A phenylalanine on a loop, next to a patch of hydrophobic strand residues, marks the binding site on this target, a glyoxalase/bleomycin resistance/extradiol dioxygenase family protein from Actinomycetes. The binder is a 92-residue minibinder. All structures and binding changes described here are computed, not measured.

Target sequence: MEKMMFTNLPVFNLKRSVDFYTALGFKFNPQFTSETSTCMIVGKYNCIMLLENDTFAGFVDKPLAPTKKTVSCIVAITYASEDEVRAVCEKAFELGARNYKEPEVHGFMFGWGFEDLDGHIIEPFWMDQAEVMTVG

Starting binder sequence: GKKKSVKELARRLAELLEKYPPPEEDDDDPDDPGEPFNYPLAMYFLGMMAKSDGKNEKSFRKIIKRQARALAERLKDNPEINKILEEEFLKQ

Here is the predicted structure of the unmutated complex.
């Protein structure tokens, strides 16, 4: 049985986050959408749940991290080409995301990244599957 | 007496979903909903709500209602279960 992964991220304002990720091309599952939560579809077996801070806090017994000032995780998402990685990151910057690093080229991989409006680090990347296999 | 908490509703709906799980695949349906994704996500979310301490009741009730509505549509040919879903989750 294939595993599925549902990553939960807290956000200050759900409508703002939905508008931001919609403009980046993401779709949402209406079956799991409320006034304070939604399911952002990433792939066949994974999604990012976006939960407003108060809703997220209802599931945990620790204070939420101040993601504008600290980092606890990086969410890396595969894209189909270098051009798509550049396009999504440049669009994110136009919408107010922070550009915190230069694009990276590591052999058979091209990656970039942005800090979204809630401080979450998203790293789109592409790798040539055929080139990766020949290296190993 | 009839006002159930989000915790109780989430547990009850999770029980019904386990009893009536969606089919794993239906490759013959051109409009195949292909819901191997939605079922585990629903079970996870209901499990989180079943541990709720009473906060976020309004938002969680809306999500539970949507899940109950989806189940009722999938089981529309089963009047006994549809009556249970209507009475326990969908009527306000």
């Amino acid at each position: 049985m294939e595993k599925m992964m549902f990553t939960n991220l807290p956000v200050f304002n759900l409508k703002r986050s939905v508008d931001f990720y919609t403009a980046l091309g993401f779709k949402f599952n209406p079956q799991f959408t409320s006034e304070t939560s939604t399911c952002m579809i990433v792939g066949k077996y994974n999604c990012i749940m976006l939960l407003e801070n108060d809703t997220f806090a209802g599931f945990v017994d620790k204070p939420l991290a101040p993601t504008k000032k600290t980092v606890s995780c990086i969410v890396a998402i595969t894209y189909a080409s270098e051009d798509e990685v550049r396009a999504v990151c440049e669009k994110a910057f136009e919408l107010g995301a922070r550009n915190y690093k230069e694009p990276e080229v590591h052999g058979f991989m091209f990656g970039w990244g942005f800090e979204d409006l809630d401080g979450h680090i998203i790293e789109p990347f592409w790798m040539d599957q055929a080139e990766v296999m020949t290296v190993g | 007496g009839k006002k159930k908490s989000v915790k109780e509703l989430a547990r009850r709906l999770a029980e019904l979903l386990e009893k009536y799980p969606p089919p794993e695949e239906d490759d013959d349906d051109p409009d195949d909903p292909g819901e191997p994704f939605n079922y585990p996500l629903a079970m996870y979310f209901l499990g989180m709500m079943a541990k709720s301490d009473g906060k976020n009741e309004k938002s969680f009730r809306k999500i539970i209602k949507r899940q109950a509505r989806a189940l009722a549509e999938r089981l529309k040919d089963n009047p006994e279960i549809n009556k249970i879903l209507e009475e326990e989750f969908l009527k306000q």

The loop phenylalanine is target F32. In the starting design, binder helix 2 lies against it and across target F6, C39 and M49, while helix 3 follows the target's Q31–T36 loop and reaches helical residues T55 and F59. Each candidate is made from, and compared with, the best design so far.

With N38R+N56K+I63L installed, candidate 1 is predicted to be an inferior binder. Beforehand, binder N38 hydrogen-bonds to target N29 and Q31, N56 bonds to the backbone of target D54, and I63 rests on target S34. Long cationic side chains may be poor substitutes for the short asparagines, but the new complex cannot be placed reliably enough to tell.

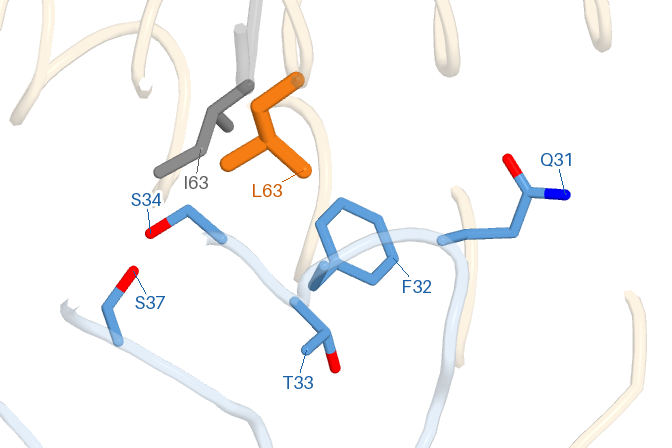
Binder I63L, with the old side chain in gray, the new one in orange, and target Q31, F32, T33, S34 and S37 in blue. The close-ups each come from a single predicted structure, whose polar contacts are dashed; some don't hold up in repeat predictions, and the text doesn't count them.

Taken together, A42W+N56T+I63Y (candidate 2) appear to disfavor binding in the model. Binder A42 originally sits against target F32, and I63 against target S34, so aromatic replacements could crowd this loop. No dependable structure emerges to confirm that, and the starting design stays.

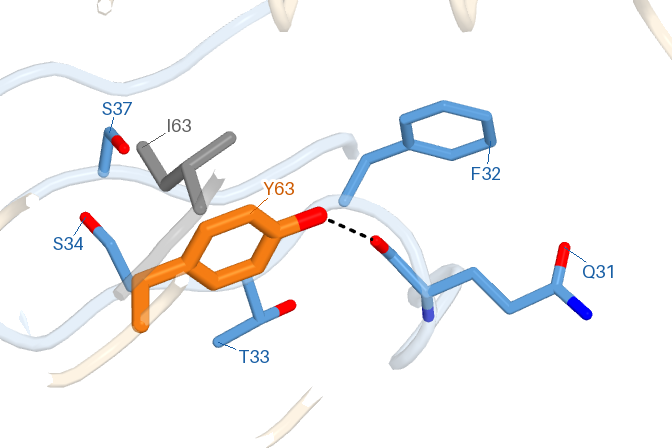
Binder I63Y beside target Q31–S34 and S37.

Per the model, binding after P36L+M48K+R66K (candidate 3) moves sharply upward. Binder K66 keeps the arginine's hydrogen bond to the backbone of target T33, adds one to that of target P30, and lies along target Q31. An ammonium group plausibly suits these loop carbonyls, although its contribution is not isolated. Like their predecessors, binder L36 grazes target M4 and K48 contacts target F59, which binder F45 now also reaches. All three substitutions are carried forward.

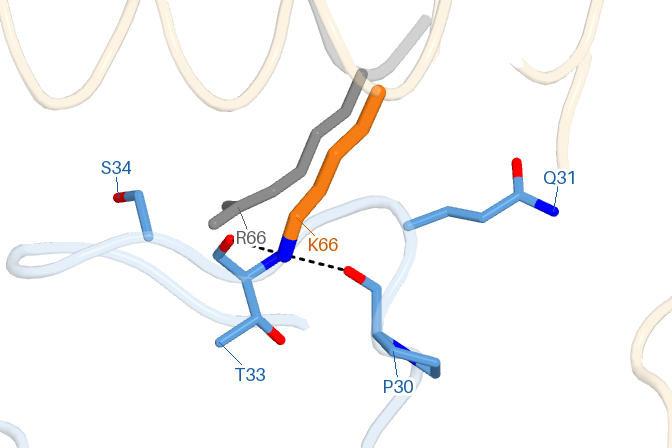
Binder R66K with target P30, Q31, T33 and S34.

For L36V+Y44L+F45I+F60W (candidate 4), the prediction is a probable loss in affinity. Binder L44 lacks the hydroxyl that bonds to target N8, and I45 contacts target F32 in place of M49 and F59. Binder V36 and W60 keep the earlier contacts. The shorter, branched isoleucine may fail to span the hydrophobic surface between the target's strand and helix.

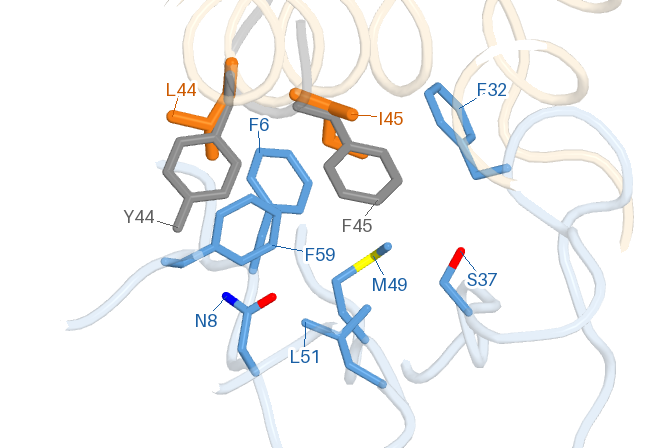
Binder F45I+Y44L among target F6, N8, F32, M49 and F59.

Candidate 5 carries N38M+Y44L+F60M+K62H, and its predicted binding worsens greatly. Binder M38 still meets target F32 but gives up the hydrogen bond to target N29, while L44 loses the bond to target N8. Binder M60 retains target F59 without T55, and H62 stays on target S34. The combined loss of polar and packing contacts may explain the decline.

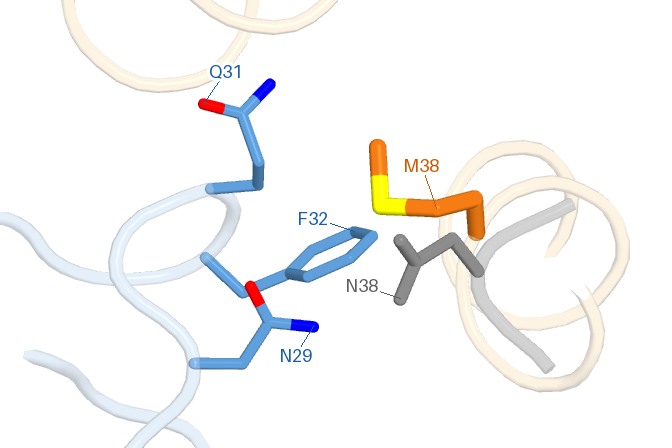
Binder N38M near target N29, Q31 and F32.

The predicted affinity of F37Y+N38D+P40L+F60R (candidate 6) is severely compromised. In the parent, binder F37 nestles against target F6 and K44–C47, N38 against target F32, P40 against target M4 and F6, and F60 against target T55 and F59. Adding a hydroxyl and charges beside these aromatic surfaces may be costly, but the variant's binding geometry is uncertain.

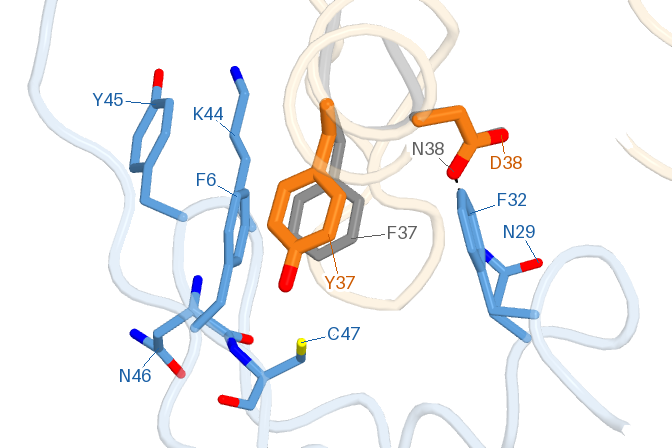
Binder F37Y+N38D with target F6, N29, F32 and K44–C47.

With P33E installed, candidate 7 is expected to be an equivalent binder. The binder's loop proline touches target I41, whereas glutamate finds no stable partner. Binder F37 takes up contact with that isoleucine, and L36 reaches target K44 and Y45, perhaps compensating. The substitution is not retained.

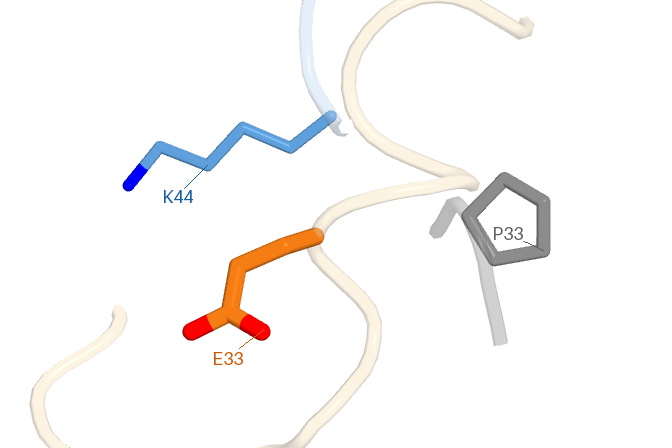
Binder P33E near target K44, with the old binder superposed on the new pose.

As a set, L36E+F45M+F60A (candidate 8) appears to strongly disfavor modelled binding. Binder A60 no longer reaches target T55 or F59, and M45 leaves target M49 and F59 for F32. The binder shifts, with its E36 backbone bonding to target N29 and its F37 losing target F6, Y45 and N46. Removing both aromatic rings may unseat the interface.

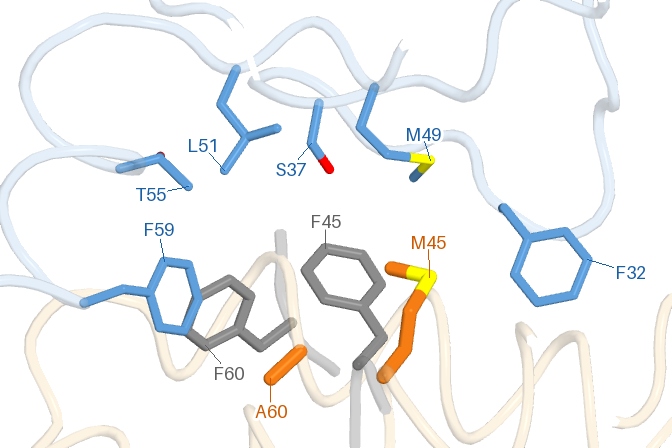
Binder F45M+F60A facing target F32, M49, T55 and F59.

Computed binding after F37L+L41F+K48R (candidate 9) moves steeply downward. Binder L41 normally fits among target F6, F32, C39 and M49, with binder F37 covering the adjacent patch. Exchanging their shapes could spoil the fit despite preserving hydrophobicity, though the model offers no trustworthy arrangement to inspect.

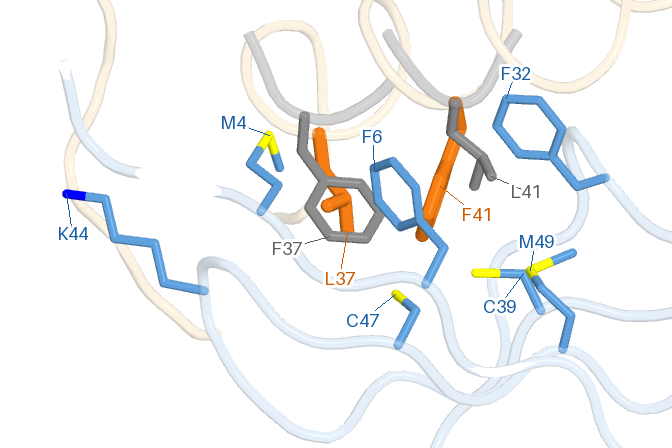
Binder L41F+F37L among target F6, F32, C39, C47 and M49.

The model's reading of F60H (candidate 10) is a probable gain in affinity. Histidine keeps a ring against target F59 but releases target T55. Elsewhere, binder S52 gains contact with target F59, and binder Y44 loses its bond to target N8. A smaller, more polar ring may suit this spot, although the contacts alone do not explain the gain. H60 is carried forward.

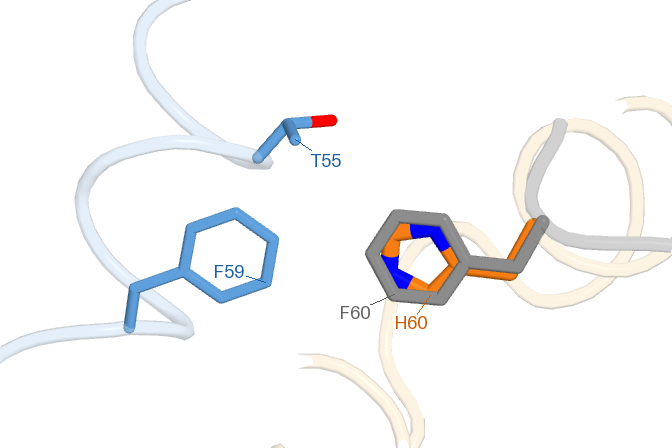
Binder F60H beside target T55 and F59.

Candidate 11 carries K48L, and its predicted binding holds. In the parent, binder K48 both lies against target F59 and hydrogen-bonds to its backbone. Leucine preserves only the packing, while the bond from binder Y44 to target N8 returns. A hydrocarbon contact thus seems sufficient here, but K48 stays.

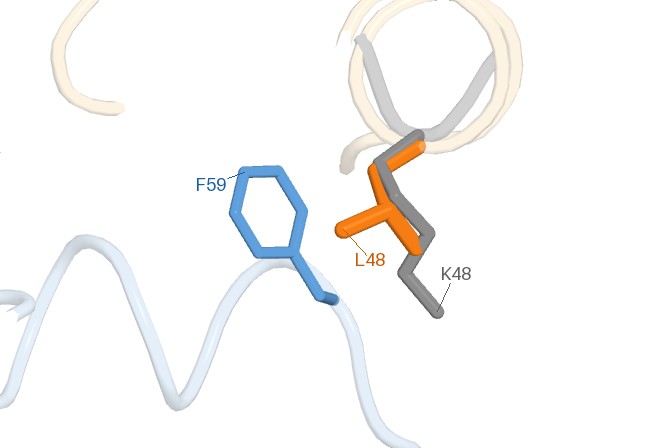
Binder K48L next to target F59.

The predicted affinity of P40Y+F45W+M49I+Q67N (candidate 12) is improved. Binder Y40 adds target M1 to the contacts with M4 and F6, and W45 sets a larger ring on the same target residues, S37, M49, L51 and F59. Binder N67 bonds to target Q31 and packs against it, where glutamine bonded to its backbone. Binder I49 remains marginal. No single substitution can be credited, and all four are carried forward.

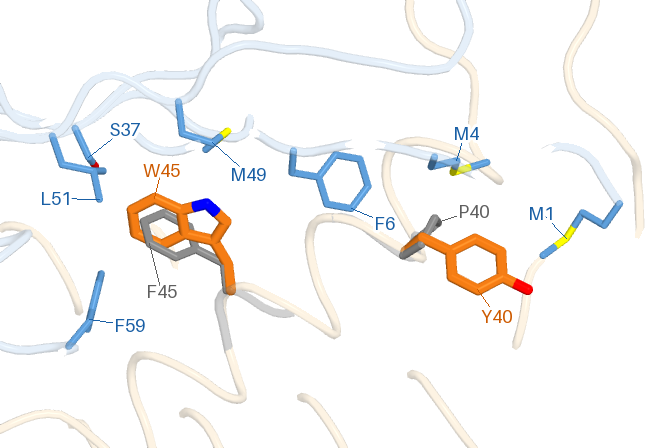
Binder F45W+P40Y with target M1, M4, F6, S37, M49, L51 and F59.

With D31Y+L41W+K62H installed, candidate 13 is predicted to be a far inferior binder. Binder W41 keeps target F6, F32 and M49 but loses C39, suggesting that the indole cannot seat as leucine does. Binder Y31 settles on target V42 and G43, and the salt bridge from binder D28 to target K44 disappears, so the binder loop may also contribute. Binder H62 still touches target S34.

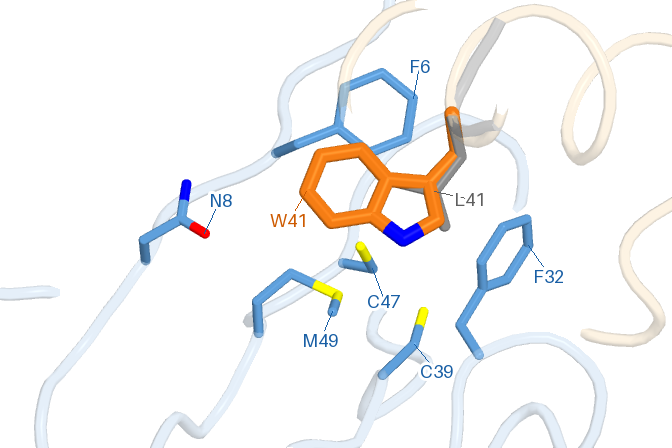
Binder L41W among target F6, F32, C39 and M49.

In combination, D53G+K66L+N67H (candidate 14) appear to disfavor binding heavily in the model. The parent uses binder D53 for packing and a backbone hydrogen bond with target G58, and K66 and N67 for bonds to the target's P30–T33 loop. Leucine cannot donate the lysine's hydrogen bonds, which is one possible cause, but no reliable pose is obtained.

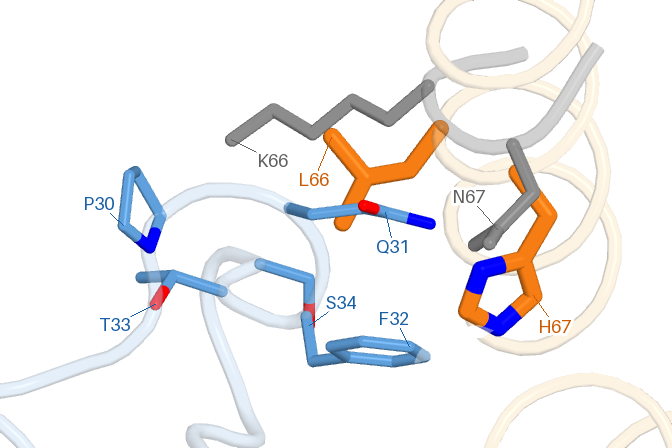
Binder K66L+N67H along target P30–S34.

Per the model, binding after Y40P (candidate 15) moves neither up nor down to any clear degree. Proline gives up target M1 but retains M4 and F6. The tyrosine's extra reach therefore seems dispensable and is unlikely to account by itself for the gain in candidate 12. The best design so far keeps Y40.

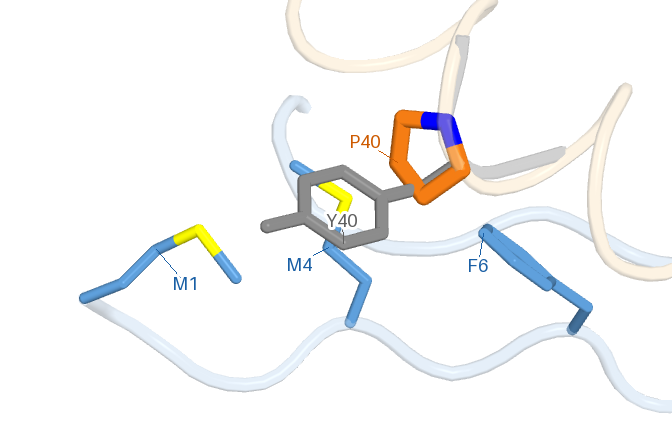
Binder Y40P beside target M1, M4 and F6.

For Y44R+W45F+G54L+K62E (candidate 16), the prediction is probably no real difference. Binder R44 loses the bond to target N8 and only brushes F6, while F45 keeps target S37, M49 and F59 but not L51. Binder L54 makes no lasting contact. A new hydrogen bond from binder E62 to the backbone of target E35 may offset the losses. The set is not adopted.

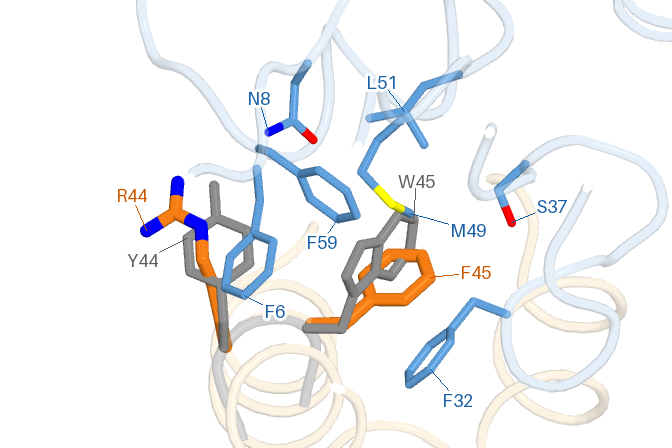
Binder W45F+Y44R with target F6, N8, S37, M49, L51 and F59.

The best design overall is candidate 12, which carries P36L+P40Y+F45W+M48K+M49I+F60H+R66K+Q67N. Its interface is modelled with confidence, and it is predicted to bind far better than the starting design.

Final binder sequence: GKKKSVKELARRLAELLEKYPPPEEDDDDPDDPGELFNYYLAMYWLGKIAKSDGKNEKSHRKIIKKNARALAERLKDNPEINKILEEEFLKQ

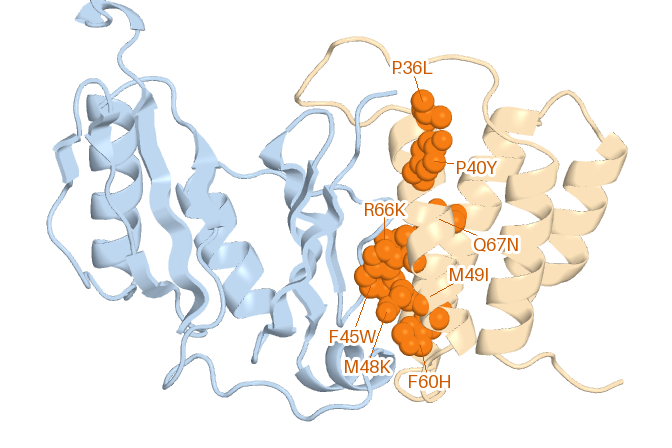
The final complex, with the target in pale blue, the binder in pale orange, and side chains that differ from the start as orange spheres.

The predictions favor a binder that covers the target's hydrophobic strands with well-fitted side chains from helix 2. These are phenylalanine at 37 against target F6 and K44–C47, leucine at 41 among target F6, F32, C39 and M49, and a small residue at 42 beside target F32. Binder position 45 does best with phenylalanine or tryptophan bridging target M49 and F59. At binder position 60, histidine against target F59 is preferred to phenylalanine, the only predicted gain traced to a single substitution.

Around target F32, the predictions favor hydrogen-bonding side chains: asparagine at binder position 38, lysine at 66 and an amide at 67. There is more latitude at binder positions 33, 40 and 48, and the bond from binder Y44 to target N8 appears optional. The changes to avoid in the binder are aromatic bulk at 41 or 42, a nonaromatic residue at 45 or 60, and replacement of F37, N38 or K66, although each of these cautions is inferred from candidates with several substitutions.